Fitting an antibody to a Blastopirellula carboxypeptidase regulatory-like domain

The site on this carboxypeptidase regulatory-like domain-containing protein from Blastopirellula posed a mixed chemical problem. Nonpolar side chains on its strands lay near a stretch of helix and loop bearing hydrophobic groups, both kinds of charge and accessible backbone. A binder had to cover the oily surface while accommodating the polar atoms. All structures and binding effects described here were computed, not measured.

Target: MPKTNFTNRKPLCSAARSSLWVCGLLAFAGCGGSTYDVAPVKGQVTLDGEPIPQTSVMFLPDSGRPAVAITDEQGNYELAYTRDSRGAPPGIYRVEISTAALLSFPKPSDEKFPARYNTETELVYEVKDEINLIDFHLQKK

Starting antibody Fv: VH: EVQLQQSGTVLARPGASVKMSCEASGYSLTNHMVHWVKQRPGQGLEWIGAIKPAFLFVSYIQKFKGKAKLTAVTSTTSVYMELSSLTNEDSAVYYCTLYDNKTGRAYWGQGTLVTVSA VL: EIVLTQSPVTLSVTPGDSVSLSCRASRDIDSYFHWFQQTSHESPRLLIKYATELASGIPSRFSGSGSGTDFTLSINSVETEDFGMYFCQQGYFRQFTFGGGTKLEIK

Structure prediction before any mutation:
């Protein structure tokens, strides 16, 4: 896919509550809230120090849409949330790392990562309302 | 014990579109790779593409890019295939199938017959 | 694109004969290779997985061999329910492809 230069940032709120303009006061409701609807998440996956390409990375929220990626030849990934947005909404995620998840007819040996990183994942990470760099330096044993 | 039930026969005119379904009774297809296969009368099997909803993964063989569209709805036991701009060449039986790693078995739907005629 | 070439296109035999069906891949696919049977107008069923493993419920008269690029399905003593179409399939990486099929018919 061609690289696109996009940002996940929300538009800035207006300085005033739109429904309160008519009230005749310069009362500002603070423009609170998040910087990102979908915060960028990227990093690297290694197994016993070796970058692992063609590895699926899935960030599973308690509810809603997962964010997913596939590692490149250097083991690097960048999460995608939709076709048009990259990252994940801020929150807590269980993470699954797998070499077999996207194979059509996998053999047991196609999964290089222990079950504690995928089907029985113990990986829990927070996506913060900022650019997230999250590496997975995993061990076979 | 996965049973894949596909939607019924479709009679369509050239240029139309058709959307067919593949449903797993009592099981979610969200975390399964579901494949679609075409078979024209008296002909062999032709792989169209696959969908794994949990990963936002959809893959097509080149011949079917733009012809077939695979989708799934949230929290569903169903996946769908839409065929567009139908021609006589699209008249075929269409199967959905999946391989379940836990059982070591392949499961096939019963097929959906699509007939395109003027 | 991985191309699977099946031979022969048609094989005519008498019940009781033993036969072999061939499938050749255009590149090395290790053992990510499977055999399917389709009799009558029914959905295909899996016979052999990973080139050599008999699928559940399949009679032992079926067997598979090969790896890499050359694969063989053998039927020892063909029975009347065995007549029909046989398809090879590769599942290397994320895509399936099928061979053109071999028709096993009564002589």
């Amino acid at each position: 896919m061609p690289k696109t230069n996009f940002t996940n940032r929300k538009p800035l709120c207006s300085a005033a509550r739109s429904s309160l303009w008519v009230c005749g006061l310069l009362a500002f409701a603070g423009c609170g809230g998040s910087t990102y609807d979908v915060a960028p998440v990227k990093g690297q996956v290694t197994l016993d120090g070796e970058p692992i390409p063609q590895t699926s990375v899935m960030f599973l929220p308690d509810s809603g849409r997962p964010a997913v990626a596939i590692t490149d030849e250097q083991g690097n990934y960048e999460l995608a949330y939709t076709r048009d947005s990259r990252g994940a909404p801020p929150g807590i995620y269980r993470v699954e790392i797998s070499t077999a998840a996207l194979l059509s007819f996998p053999k047991p040996s196609d999964e290089k990562f222990p079950a504690r990183y995928n089907t029985e994942t113990e990986l829990v990470y927070e996506v913060k309302d900022e650019i997230n760099l999250i590496d997975f330096h995993l061990q076979k044993k | 014990e996965v049973q894949l039930q596909q939607s019924g026969t479709v009679l369509a005119r050239p240029g139309a579109s058709v959307k067919m379904s593949c449903e797993a009774s009592g099981y979610s297809l969200t975390n399964h790779m579901v494949h679609w296969v075409k078979q024209r009368p008296g002909q062999g099997l032709e792989w169209i593409g696959a969908i794994k909803p949990a990963f936002l993964f959809v893959s097509y063989i080149q011949k079917f890019k733009g012809k077939a569209k695979l989708t799934a709805v949230t929290s569903t036991t169903s996946v769908y295939m839409e065929l567009s701009s139908l021609t006589n060449e699209d008249s075929a039986v269409y199967y959905c199938t999946l391989y379940d790693n836990k059982t070591g078995r392949a499961y096939w739907g019963q097929g959906t017959l699509v007939t395109v005629s003027a | 694109e991985i191309v699977l070439t099946q031979s022969p296109v048609t094989l005519s035999v008498t019940p009781g004969d033993s036969v072999s069906l061939s499938c050749r891949a255009s590149r090395d696919i290790d053992s990510y290779f499977h055999w399917f049977q389709q009799t009558s107008h029914e959905s295909p069923r899996l016979l052999i997985k990973y080139a050599t493993e008999l699928a559940s419920g399949i009679p032992s008269r079926f067997s598979g061999s090969g790896s890499g690029t050359d694969f063989t399905l053998s039927i020892n003593s063909v029975e009347t329910e065995d007549f029909g179409m046989y398809f090879c399939q590769q599942g290397y990486f994320r895509q399936f492809t099928f061979g053109g099929g071999t028709k096993l018919e009564i002589k």

Residues are numbered sequentially along each chain, and those without a heavy-chain or light-chain label belong to the target. Initially, heavy-chain CDR-H2 covered S56, M58, V68 and L102, while the light chain and CDR-H3 met the segment from S104 to D110. Each variant was built on the baseline, the best design up to that point, and compared with it.

With heavy-chain M33R/K52R/L56N and light-chain Y32D, predicted affinity fell sharply. No reliable complex emerged, so only the old contacts offered clues. Heavy-chain M33 had lain against L102, a poor partner for arginine, and light-chain Y32 had hydrogen-bonded to D110, which an aspartate might repel. No single substitution could be blamed.

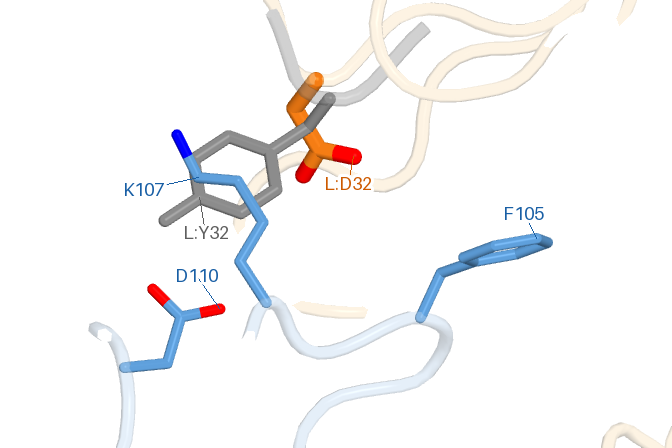
Light-chain Y32D is overlaid on the earlier pose near F105, K107 and D110, with the old side chain gray, the new one orange and target residues blue. Here and below, any dashes link polar atoms that lie close in one sampled model; the text counts only contacts that most of the models share.

Our calculations indicated that heavy-chain A54I favored complex formation. The CDR-H2 alanine had only grazed M58, P66 and V68, whereas isoleucine packed against M58 and P66. The larger side chain probably filled unused space over this nonpolar patch. This variant became the baseline.

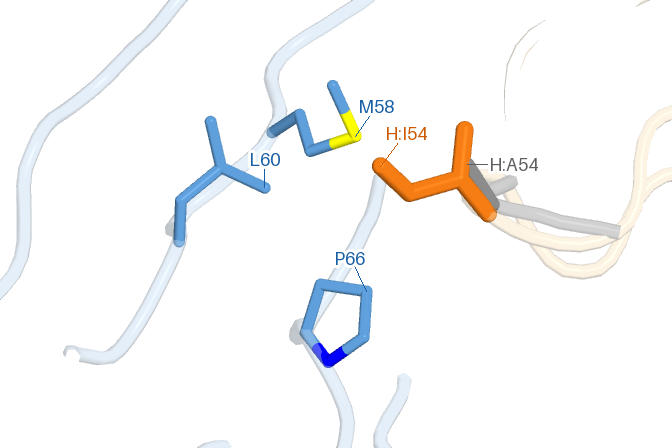
Heavy-chain A54I is shown with M58, L60 and P66.

The predicted effect of heavy-chain K52N on binding was negative. Lysine had donated a hydrogen bond from CDR-H2 to the backbone of A101, and asparagine, presumably too short, found no lasting partner. Heavy-chain M33 also lost L102 and heavy-chain I54 lost M58, suggesting that the lysine helped seat its neighbors. It was retained.

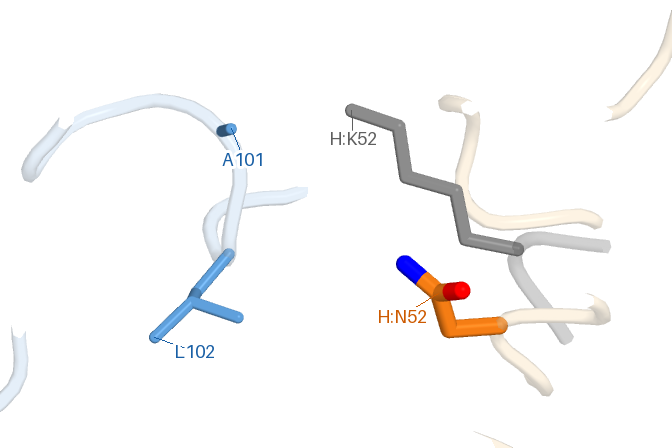
Heavy-chain K52N is shown with A101 and L102.

Heavy-chain L56I/Y99R with light-chain S31G/Y32Q sent computed binding steeply downward, and the baseline stood. The variant had no dependable pose. It had given up heavy-chain Y99, which rested on F105, and light-chain Y32, which spanned K107 and D110, along with the hydrogen bond from light-chain S31 to K107. Losing both rings was a plausible but unproven cause.

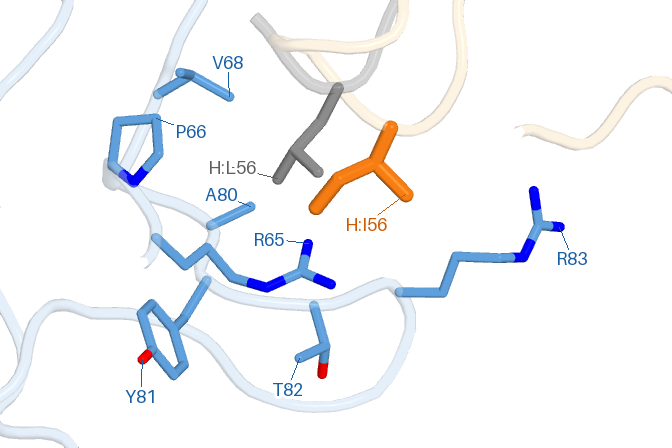
Heavy-chain L56I is shown among V68, A80, Y81 and T82.

Light-chain G91Y was predicted to bind much more loosely than the baseline and was dropped. The CDR-L3 glycine had made no stable contact, while tyrosine packed on F105 and hydrogen-bonded to its backbone. Across the interface, however, heavy-chain I54 lost M58 and heavy-chain F57 lost L102. The added bulk may have shifted the target, so that a local gain cost packing elsewhere.

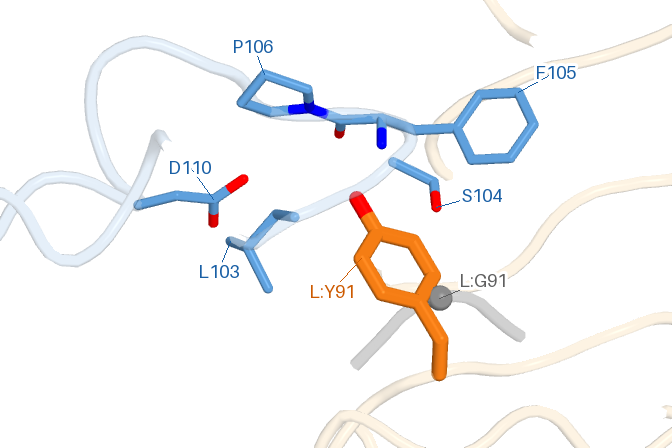
Light-chain G91Y is shown near S104, F105 and P106, with the old binder overlaid on the new pose.

With heavy-chain K52Y/I54M/Y99F and light-chain R94V, expected affinity stayed about the same. In the heavy chain, Y52 traded the A101 hydrogen bond for packing on L102, M54 kept M58 but not P66, F99 still met F105, and F57 lost L102. In the light chain, V94 and Y92 made backbone hydrogen bonds to S104, Y92 reached L103, and F93 reached Q54. Gains and losses apparently balanced, and the baseline was kept.

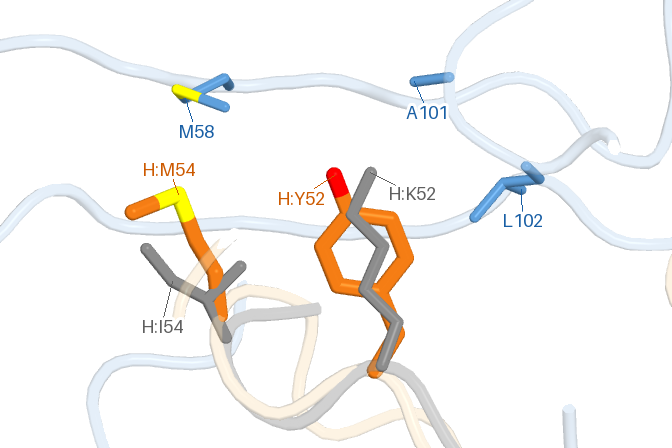
Heavy-chain K52Y/I54M is shown with M58, A101 and L102, the old binder overlaid on the new pose.

The calculations indicated that light-chain R94T promoted association. The CDR-L3 arginine had leaned on L102, whereas threonine made no persistent contact. Meanwhile heavy-chain F57 gained I70 and light-chain F93 gained Q54. Removing a long, charged side chain from beside a leucine may have let the surrounding residues settle. The substitution was carried forward.

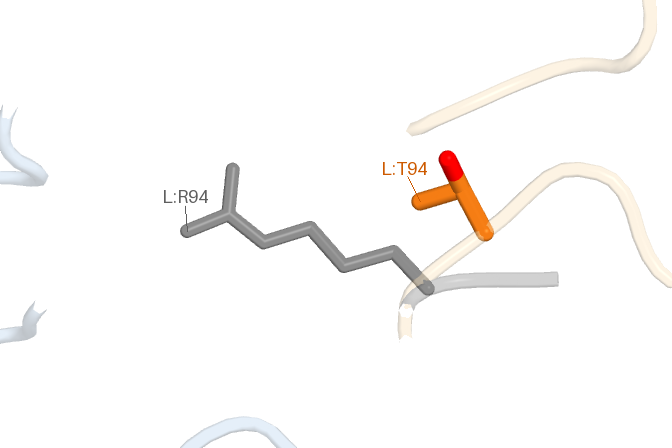
Light-chain R94T is shown with the old binder overlaid on the new pose and no target residue near enough to draw.

The modelled effect of heavy-chain M33L was neutral. Methionine in CDR-H1 had packed on L102, while leucine touched S104 instead, as did light-chain F96. The position seemed to tolerate a similar nonpolar residue, but methionine stayed in the baseline.

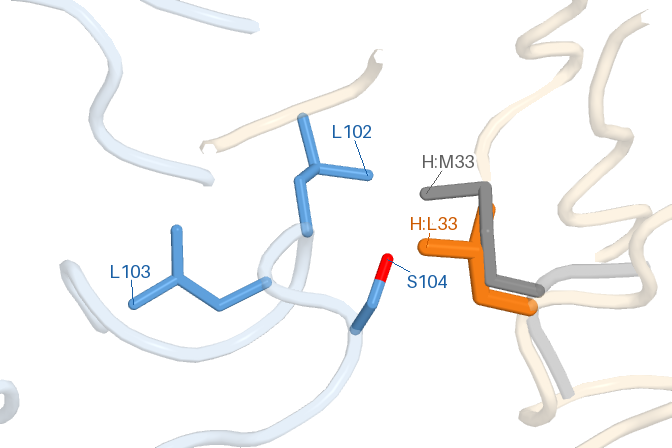
Heavy-chain M33L is shown with L102, L103 and S104.

Heavy-chain F55L moved predicted binding upward and entered the baseline. Phenylalanine had contacted S56, M58, V68, A101 and L102, and leucine kept all but A101. The contacts alone did not explain the gain, although a smaller aliphatic group may have fitted more easily between the strands and the helix.

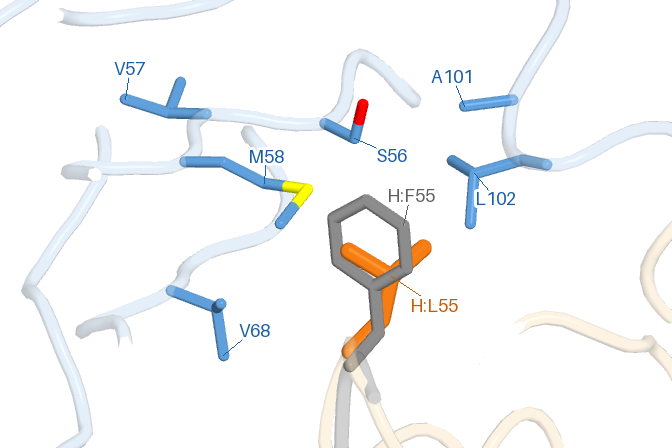
Heavy-chain F55L is shown among S56, M58, V68, A101 and L102.

Heavy-chain M33I/L56P/G104D with light-chain T94N was computed to be far weaker than the baseline and was discarded. No credible pose was obtained. Heavy-chain L56 had by then been lying across V68, A80 and T82, and proline could have both removed that packing and distorted CDR-H2. Heavy-chain G104 and light-chain T94 had lacked steady contacts, but their replacement might still have altered loop shape.

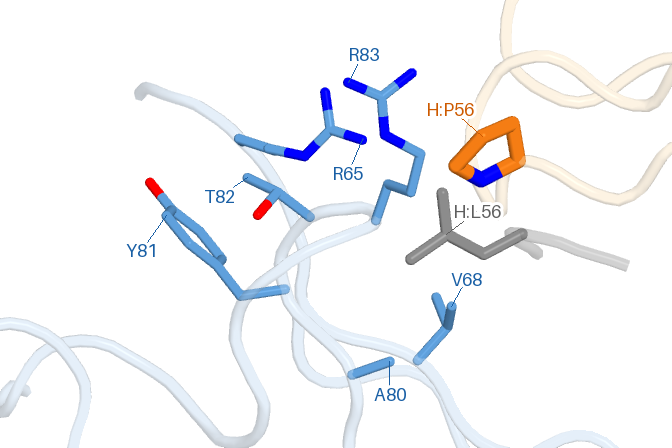
Heavy-chain L56P is shown near V68, A80 and T82.

With light-chain I29V/S31D/F93I/F96L, predicted affinity increased. Light-chain S31 had no longer been engaging the target, and the aspartate replacing it in CDR-L1 formed a salt bridge with K107. Light-chain Q89 also gained F105. Elsewhere in that chain, I93 gave up packing on Q54, L102 and L103, position 96 remained marginal, and position 29 stayed out of contact. The charge pair was an attractive explanation, but it was never tested alone. All four substitutions were carried forward.

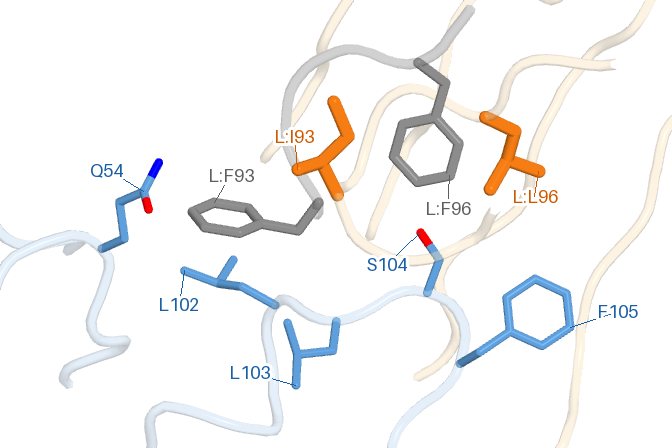
Light-chain F93I/F96L is shown with Q54, L102, L103, S104 and F105.

Our calculations indicated that heavy-chain F57S strongly disfavored complex formation. The CDR-H2 ring had bridged I70 and L102, whereas serine merely brushed I70, and heavy-chain M33 lost L102 as well. A small polar group probably left this hydrophobic surface poorly covered. Phenylalanine was retained.

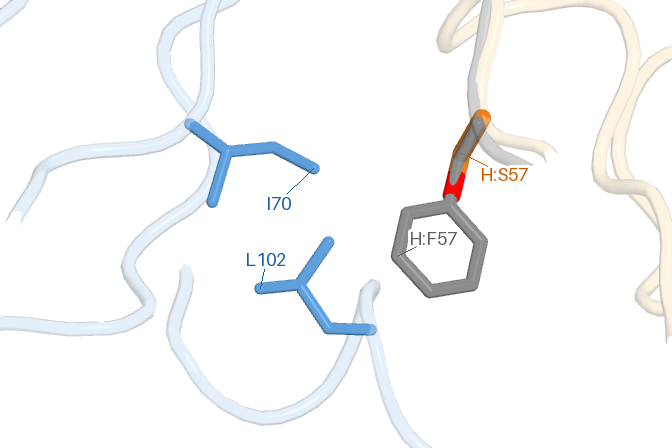
Heavy-chain F57S is shown with I70 and L102.

The computed effect of light-chain Y32L was unfavorable, so the baseline was unchanged. The CDR-L1 tyrosine had packed against K107 and D110 and hydrogen-bonded to the latter. Leucine held neither, and light-chain L46 replaced light-chain Q89 against F105. This charged pair appeared to need the reach and hydroxyl of tyrosine, which a simple hydrocarbon could not supply.

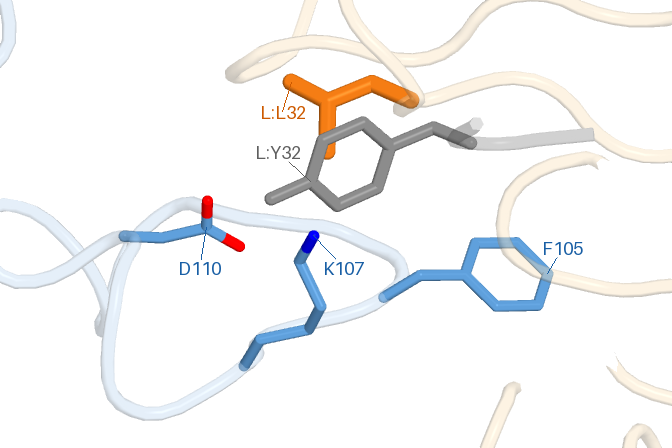
Light-chain Y32L is shown with F105, K107 and D110.

For heavy-chain H35Y/I54V/L55S/L56T, the predicted direction of binding was sharply downward, and the variant was set aside. It could not be placed on the target with confidence. Heavy-chain H35 had hydrogen-bonded to S104, and the other three residues had covered the strand surface around M58 and V68. Making them smaller or more polar probably eroded that cover, although the tyrosine may also have interfered.

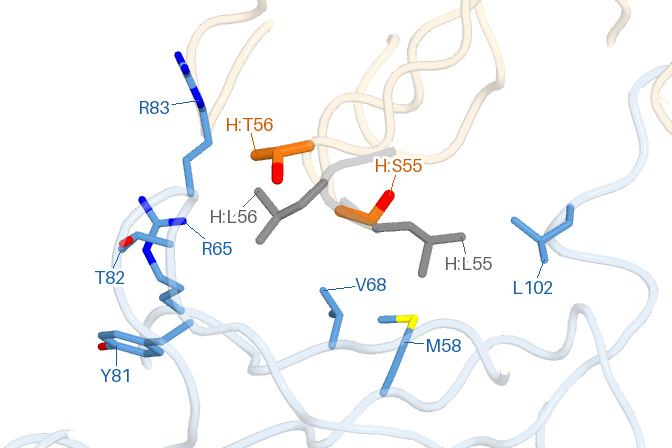
Heavy-chain L55S/L56T is overlaid on the earlier pose near M58, V68, T82 and L102.

Heavy-chain L55F/N101K with light-chain Y50L/I93L was expected to bind less tightly than the baseline and was not kept. Heavy-chain F55 made the same contacts as leucine, while heavy-chain K101 nearly lost P106. In CDR-L2, light-chain L50 still packed on F105 and K107 but lacked the tyrosine's hydrogen bonds to the backbone of F105 and P106. New packing by light-chain D31, L46 and K49 apparently did not compensate. The lost hydrogen bonds may have mattered, but so may the return of a phenylalanine that had already fared worse than leucine.

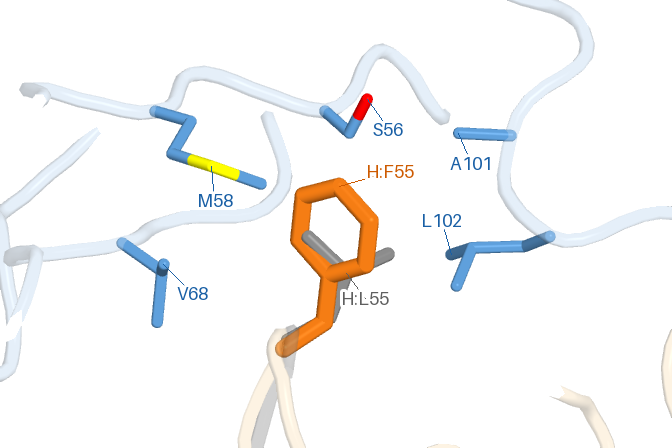
Heavy-chain L55F is shown among S56, M58, V68, A101 and L102.

The best design therefore carried heavy-chain A54I/F55L and light-chain I29V/S31D/F93I/R94T/F96L. Its interface was modelled with confidence, and it was predicted to bind far better than the starting antibody.

Final design: VH: EVQLQQSGTVLARPGASVKMSCEASGYSLTNHMVHWVKQRPGQGLEWIGAIKPILLFVSYIQKFKGKAKLTAVTSTTSVYMELSSLTNEDSAVYYCTLYDNKTGRAYWGQGTLVTVSA VL: EIVLTQSPVTLSVTPGDSVSLSCRASRDVDDYFHWFQQTSHESPRLLIKYATELASGIPSRFSGSGSGTDFTLSINSVETEDFGMYFCQQGYITQLTFGGGTKLEIK

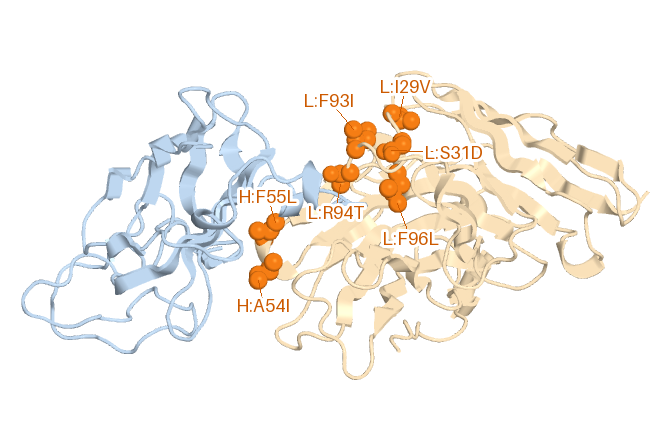
The final complex is shown with the target pale blue, the binder pale orange and the side chains that differ from the start as orange spheres.

The predictions favored a continuous hydrophobic face on heavy-chain CDR-H2: isoleucine at 54 over M58, leucine at 55 between the strands and L102, leucine at 56 over V68, A80 and T82, and phenylalanine at 57 across I70 and L102. Beside it, heavy-chain K52 reached the A101 backbone, and heavy-chain position 33 accepted methionine or leucine. Around F105 and P106, the preferred design kept heavy-chain Y99 and N101 and light-chain H34, Y50 and Q89, with heavy-chain H35 bonding to S104. The charged end was met by light-chain Y32 against K107 and D110 and by light-chain D31 opposite K107, although the aspartate's own contribution remained uncertain.

The calculations argued against small polar residues in the hydrophobic face, asparagine at heavy-chain 52, loss of tyrosine at light-chain 32, a bulky ring at light-chain 91 and arginine at light-chain 94. They favored side chains that fitted their own patch while preserving the packing around L102.